User: The target is an archaeal acyltransferase: MITRIILSPIYALKALWNSIGSFCRVRFYKYSGVAIGKKVFISPKAYIDRSKPGMIAIGNNCMITRGVTILCHSDAKQGGKMKLWGEREYGKVRIGNNVFLGVNSVVMPGVTIGDNVIIGAMSLVTKDIPANCLAYGIPAKKVKPLKEVLKK

The starting design is a 71-residue minibinder: GLDIFDPSLSEEERRERLLEFLKENGYTAAYAAFKPAPGMSKEDMKDFLRDLAAMTDDPKMRERLYKLADS

Co-folded model of the target and the binder:
């Protein structure tokens, strides 16, 4: 009884602190030029590319979990030429509403992910993902409709 | 149930217990995202549970998630 009472207030304070942290991260990214909707969680261990403002948009009700990397630039590699490090390609990234980006997944420049999508952990998203699906793999591909994932 | 982070568990056993926990507790998106993936480190799993706790409104489940992550 006493231990439960003491631990409950401690974990309530932890939850408040972590919610404040997520709110601050979202605002930081917004000020850095990332468009972000409402009710978005960004893990402290996620990375969203801020190399160029206006290149990444994230919709509402998204969860960007730990280790997720969202890139809007790419350096082409063609050996050891210095030009590769001094030239970049940019591609806008759009992530729709109600998207879950699984742990350690990577979204490459120029990709559009539709609404209501689950991206499997450790996936590499190199091409557009249609709405309403589970997608995963390297490279990530639609595997099944979301209705089948949510079915009990 | 057995502790997900019991040091005697293999990585695959730990992954299976995490998946079972997610499925049984209604974390359908997380379950679907992890099921096809290879295992991850113990610390990555704990960090993910802390992410889930931060997004969980139910105080009892939130406390359970933090306790698991801190175990």
């Amino acid at each position: 009884m006493i231990t439960r009472i003491i631990l409950s207030p401690i974990y309530a304070l932890k939850a408040l602190w972590n919610s404040i942290g997520s709110f601050c991260r979202v605002r930081f990214y917004k000020y850095s030029g990332v468009a972000i909707g409402k009710k978005v969680f960004i893990s402290p261990k996620a990375y969203i590319d801020r190399s160029k403002p206006g290149m990444i948009a994230i919709g509402n009700n998204c969860m960007i979990t730990r280790g997720v990397t969202i890139l809007c630039h790419s350096d082409a590699k063609q050996g050891g030429k210095m030009k590769l490090w001094g030239e970049r390609e940019y591609g806008k990234v759009r992530i729709g509403n109600n998207v879950f980006l699984g742990v350690n997944s990577v979204v490459m420049p120029g990709v559009t992910i539709g609404d209501n999508v689950i991206i499997g952990a450790m996936s590499l998203v190199t091409k557009d993902i249609p709405a309403n699906c589970l997608a995963y793999g390297i490279p990530a591909k639609k595997v099944k409709p979301l209705k089948e994932v949510l079915k009990k | 149930g057995l502790d997900i982070f019991d040091p005697s568990l293999s990585e695959e056993e730990r992954r299976e217990r995490l998946l079972e926990f997610l499925k049984e507790n209604g974390y359908t998106a997380a379950y679907a995202a992890f099921k096809p993936a290879p295992g991850m480190s113990k610390e990555d799993m704990k960090d993910f549970l802390r992410d889930l706790a931060a997004m969980t409104d139910d105080p009892k489940m939130r406390e359970r998630l933090y306790k698991l992550a801190d175990s």

Where do they meet?

Model: Binder helix 2 and the following loop lie against target Phe100, Ile118, Ala121 and Tyr136. Helix 3 covers target Phe41 and Met63 and reaches Lys45 and Arg66, while helix 4 meets the target helix carrying Tyr11 and Lys14. All structures and outcomes here are computed, not measured. Each variant is built on the best design so far, called the reference.

User: Binder Asp51 touches target Phe41 and hydrogen-bonds to Ser43 and the Arg66 backbone. Binder Tyr66 contacts target Tyr11, Lys14, Ala15 and Asn18, and binder Lys67 also touches Tyr11. Is D51N with Y66Q and K67N a downgrade?

Model: Yes, a large predicted downgrade. No reliable binding pose emerges, and the three substitutions' effects cannot be separated.

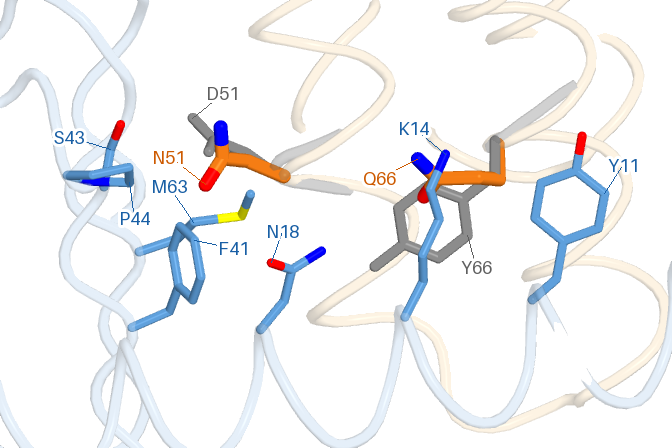
D51N and Y66Q overlaid on the reference pose, with old side chains gray, new ones orange and target residues, including Tyr11 and Ser43, blue. Only one of the repeated predictions is pictured each time, with dashes for its possible hydrogen bonds; the description keeps to bonds found in a majority of the models.

User: Binder Phe34 touches target Val103 and Ala121, binder Glu63 meets target Ser8 and Tyr11, and binder Lys67 rests on that tyrosine. Are F34I, E63Q and K67Q together beneficial?

Model: Yes, they are predicted to help, and this variant becomes the reference. Ile34 only grazes target Ala121 and Gln67 keeps the tyrosine contact. Gln63 hydrogen-bonds to the target backbone at Ile6 and Ser8 and lies against Leu7. That grip may explain the gain, though no substitution is tested alone.

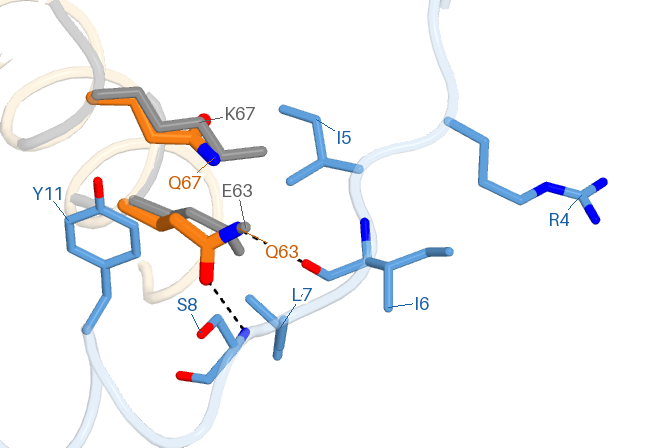
E63Q and K67Q beside target Ile6, Leu7, Ser8 and Tyr11.

User: Binder Ala29 touches target Phe100 and Ile118, binder Met55 target Phe41 and Met63, and binder Gln67 target Tyr11. Tell me whether A29V with M55R and Q67Y gains or loses affinity.

Model: It loses much predicted affinity. Val29 and Arg55 keep their partners, and Arg55 bonds to the target Cys62 backbone, but Tyr67 finds no stable contact. The binder shifts, losing contacts with target Leu7, Ala15 and Met122. Charge on a hydrophobic patch is one possible cause.

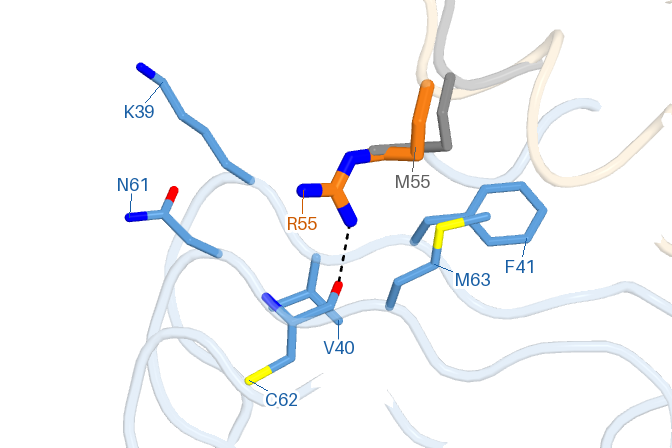
M55R near target Phe41, Cys62 and Met63.

User: Binder Ile34 just brushes target Ala121. Should I expect I34Y to leave binding intact, or change it?

Model: Expect a change, much for the worse. Tyr34 also hardly reaches the target, while binder Asp44 and Phe48 lose contact with target Asn104 and Thr65, respectively. The harm may be indirect.

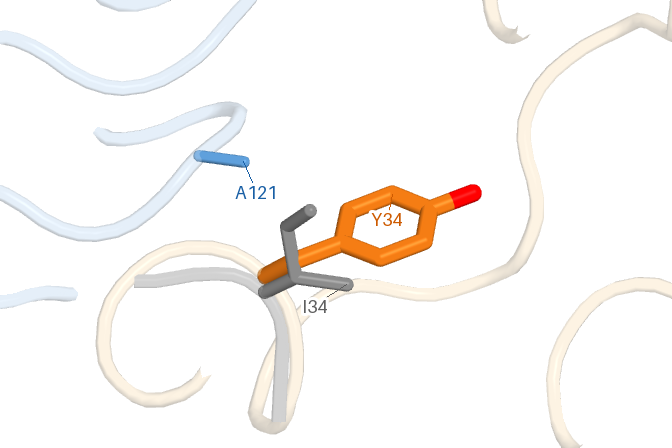
I34Y beside target Ala121.

User: Binder Ala29 sits against target Phe100 and Ile118, and binder Ala54 and Met55 share target Phe41. Does A29Y with A54K and M55F retain, exceed or fall short of the reference's binding?

Model: It falls far short in the prediction, with no dependable pose. Each side chain grows, so crowding is plausible.

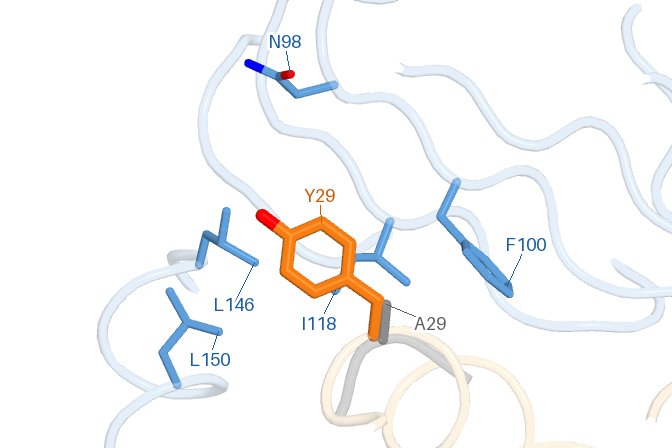
A29Y near target Phe100, Ile118 and Leu150.

User: Consider I34K, at that light contact with target Ala121. Does it raise, lower or preserve binding?

Model: It sharply lowers predicted binding, leaving the pose uncertain. So slight a contact does not explain the loss.

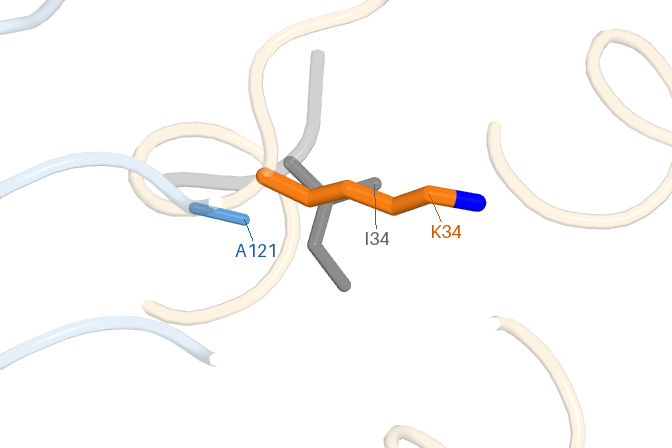
I34K beside target Ala121.

User: Binder Asp47, in helix 3, forms salt bridges with target Lys45 and Arg66. Should D47Q be considered a downgrade?

Model: Yes, a predicted downgrade. Gln47 still touches target Arg66, but both salt bridges disappear. A neutral amide probably cannot replace an acid between two positive side chains.

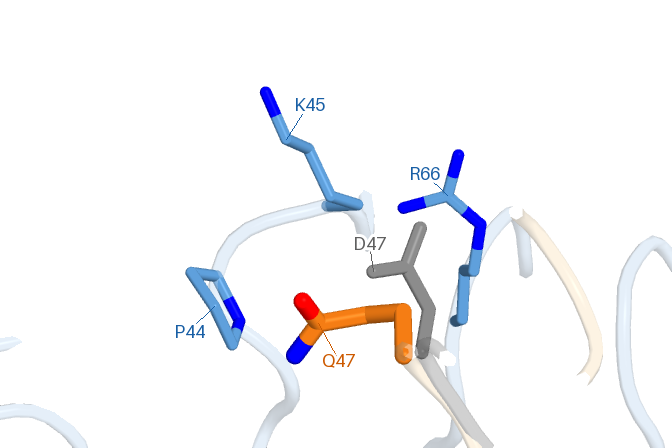
D47Q with target Lys45 and Arg66.

User: Binder Asp51 bonds to target Ser43 and Arg66, binder Gln63 to target Ile6 and Ser8, and binder Tyr66 to target Asn18. Can D51Y with Q63F and Y66D be regarded as beneficial?

Model: No, it is modelled as highly detrimental, without a convincing pose. All three substitutions alter hydrogen-bonding groups, so any could contribute.

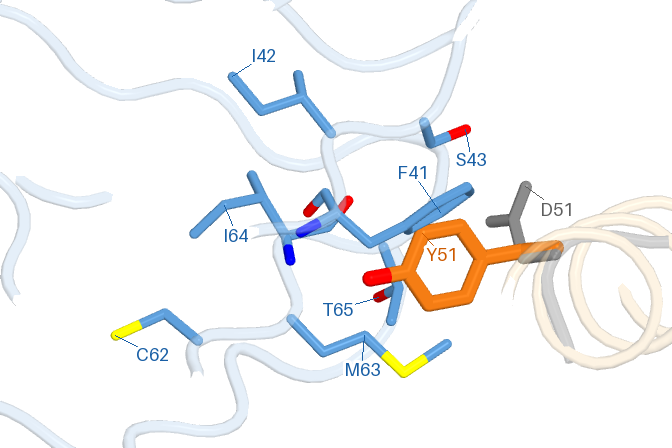
D51Y overlaid on the reference pose, near target Phe41, Ser43 and Thr65.

User: Binder Asp70, near the end of helix 4, forms a salt bridge with target Lys14. Does D70Y gain or lose affinity?

Model: It loses predicted affinity. Tyr70 lies against target Tyr11 and Lys14, but the charge pair is gone, as are binder Gln63's bonds to the target backbone. The new packing apparently does not compensate.

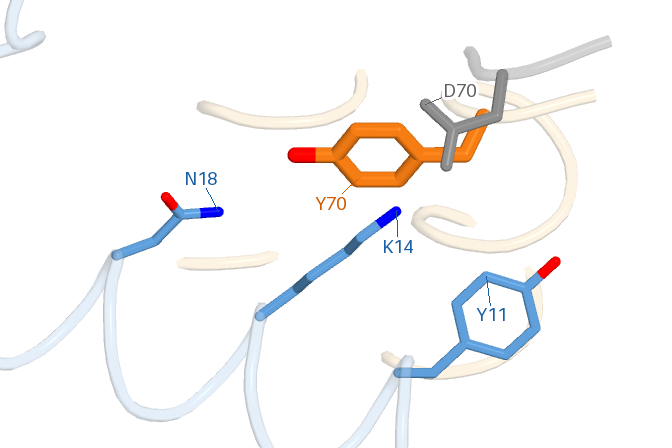
D70Y with target Tyr11, Lys14 and Asn18.

User: D51Q alone replaces the acid that bonds to target Ser43 and the Arg66 backbone. Will binding stay intact, or change?

Model: It is predicted to become far worse, with no settled pose. Glutamine can hydrogen-bond, but its extra length and missing charge may not suit these partners.

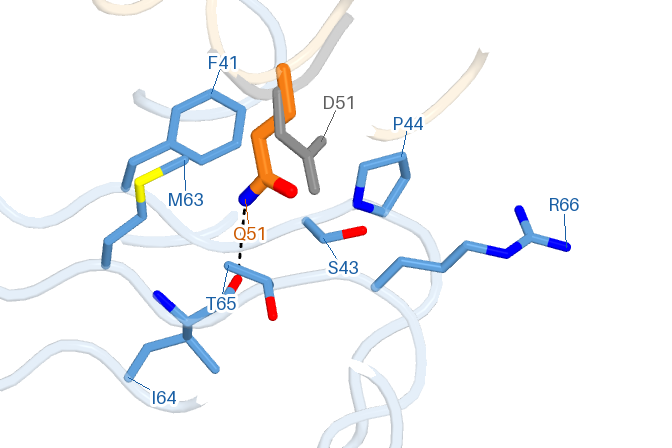
D51Q near target Phe41, Ser43 and Arg66.

User: Binder Gln67 rests on target Tyr11. Determine whether Q67N retains, exceeds or falls short of the reference's binding.

Model: Its computed binding falls short. Asn67 still touches the tyrosine, but binder Pro59 and Gln63 lose target Leu7, and the bond to target Ile6 goes. The shorter side chain may change how helix 4 sits.

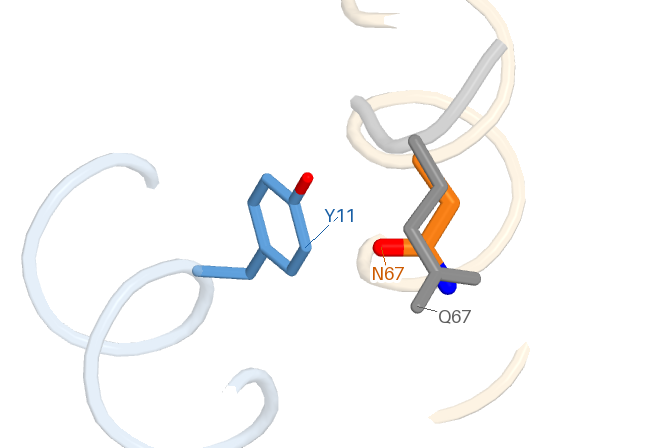
Q67N beside target Tyr11.

User: Consider A30K, where the helix 2 alanine touches target Phe100. Does it raise, lower or preserve binding?

Model: It greatly lowers modelled binding, and no trustworthy pose remains. A long, charged lysine probably fits poorly where a methyl group meets an aromatic ring.

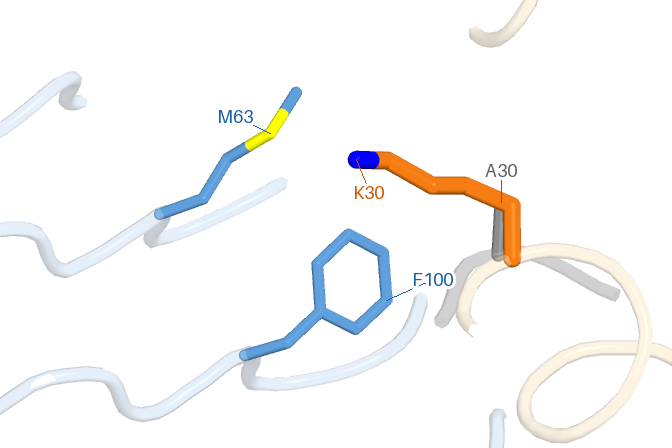
A30K near target Met63 and Phe100.

User: D51A removes the group that bonds to target Ser43 and Arg66. Is this variant a downgrade?

Model: Yes, a severe one in the prediction, with the binder's placement unresolved. Alanine is unlikely to crowd anything, which points to the lost carboxylate.

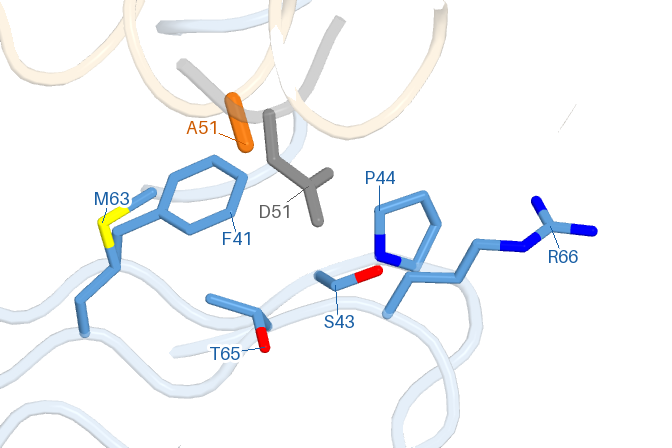
D51A with target Phe41, Ser43 and Arg66.

User: Binder Leu52 grazes target Met63, binder Ala54 touches target Phe41, and binder Asp70 pairs with target Lys14. Does L52F with A54W and D70E benefit engagement?

Model: No, it is predicted to be very detrimental and yields no reliable pose. Two added rings may overfill the helix 3 interface, though no substitution is isolated.

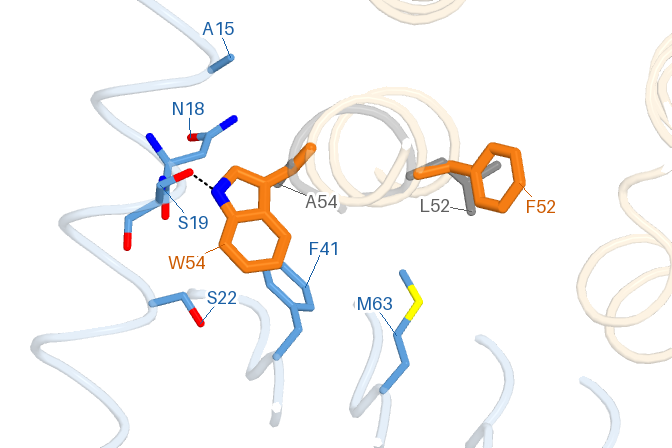
A54W and L52F near target Asn18, Phe41 and Met63.

User: Besides its hydrogen bonds, binder Asp51 touches target Phe41. Tell me whether D51I gains or loses affinity.

Model: It loses predicted affinity heavily, with no clear pose. Isoleucine might suit an aromatic neighbor, but its side chain cannot make the hydrogen bonds that seem to matter here.

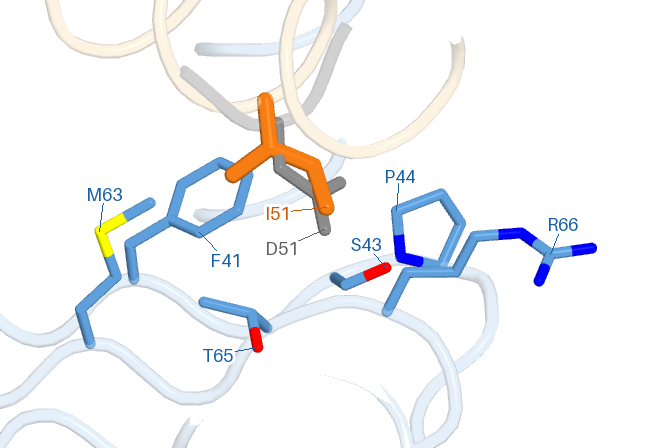
D51I beside target Phe41, Ser43 and Arg66.

User: Binder Ala30 touches target Phe100, binder Pro36 target Tyr136, and binder Asp47 target Lys45 and Arg66. Should I expect A30Q with P36K and D47S to leave binding intact?

Model: Expect it to be much worse, as no credible pose appears. Losing the salt bridges may contribute, as with D47Q, but so may the other substitutions.

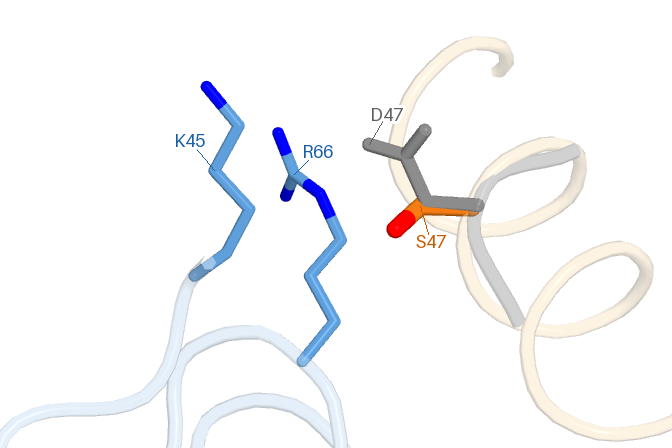
D47S with target Lys45 and Arg66.

User: Binder Lys60, in helix 4, lightly touches target Ile5 and Leu7. Does K60R retain, exceed or fall short of the reference's binding?

Model: It retains about the same predicted binding and is not carried forward. Arg60 rests on target Ile5, while binder Gln63 loses its bond to target Ile6. These changes may offset each other.

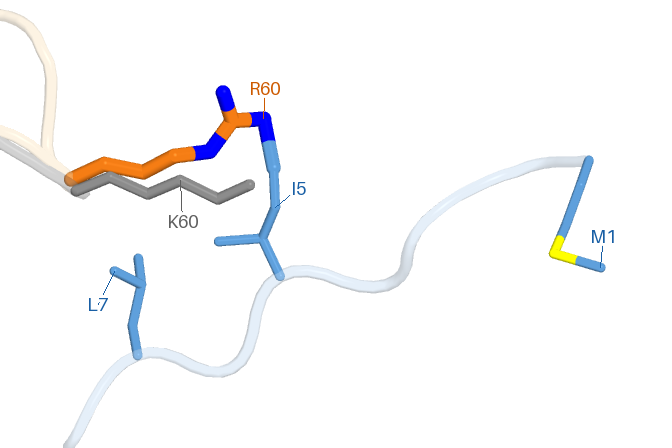
K60R near target Met1, Ile5 and Leu7.

User: Consider A33F. Binder Ala33 touches target Phe100 and shares a backbone-to-backbone hydrogen bond with target Ala121. Is binding raised, lowered or preserved?

Model: Predicted binding is lowered steeply, with no well-defined pose. The two backbones approach closely, probably leaving no room for a ring.

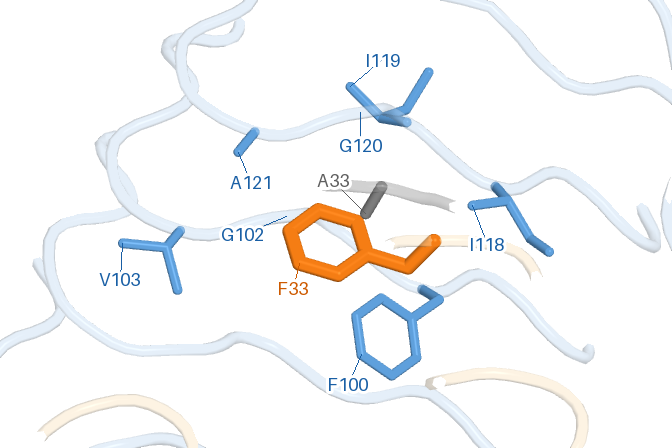
A33F among target Phe100, Val103, Ile118 and Ala121.

User: Binder Asp44, in helix 3, forms a salt bridge with target Arg66 and a hydrogen bond with target Asn104. Is D44T a downgrade?

Model: No, a predicted upgrade, and it becomes the reference. Thr44 still lies against target Arg66, but both polar interactions go, and binder Met40 leaves target Val103. The contacts do not explain the gain.

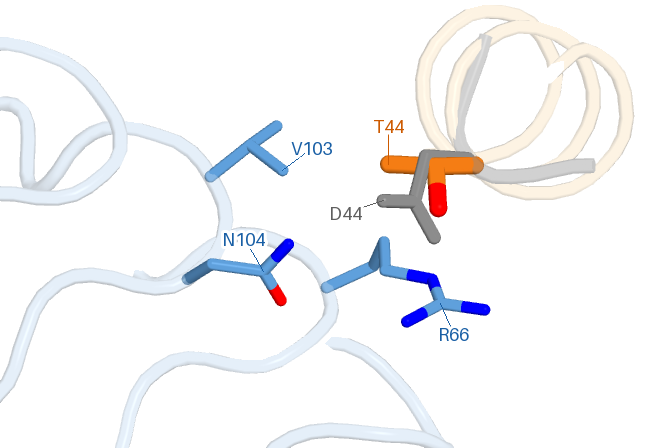
D44T near target Arg66, Val103 and Asn104.

User: Which design is best overall?

Model: The one carrying F34I, D44T, E63Q and K67Q, predicted to bind far better than the start and with a confidently modelled interface: GLDIFDPSLSEEERRERLLEFLKENGYTAAYAAIKPAPGMSKETMKDFLRDLAAMTDDPKMRQRLYQLADS

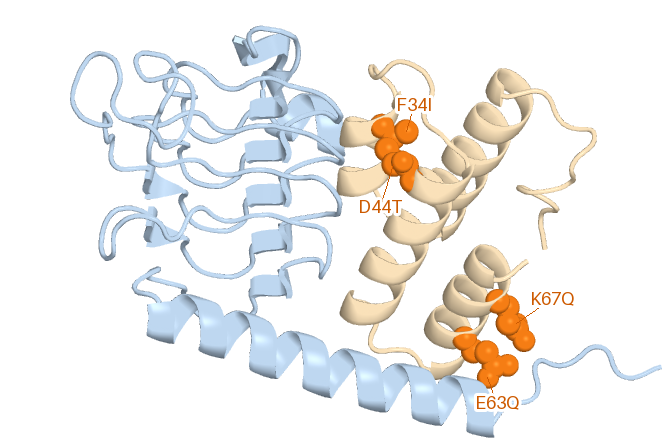
The final complex, with the target pale blue, the binder pale orange and side chains that differ from the start as orange spheres.

User: What does this target want from a binder?

Model: On helix 3, the predictions favor Asp51 for target Ser43 and the Arg66 backbone, and Asp47 for target Lys45 and Arg66. Glutamine, alanine and isoleucine at binder position 51 each fare far worse. Not every salt bridge is needed, since threonine is preferred at position 44. Binder Phe48, Leu52, Ala54 and Met55 cover the hydrophobic surface of target Phe41, Met63 and Phe100, though none is tested alone.

On helix 2, they favor small side chains facing target Phe100, particularly binder Ala30 and Ala33. On helix 4, they favor Asp70 opposite target Lys14 and glutamine over asparagine at position 67. Binder Tyr66 lies along the target helix, and binder Gln63 bonds to the preceding loop, although its benefit appears only in combination.

They argue against removing the binder's acids at 47, 51 and 70, crowding its alanines with long or bulky side chains, and placing tyrosine or lysine at position 34, however little that position touches the target.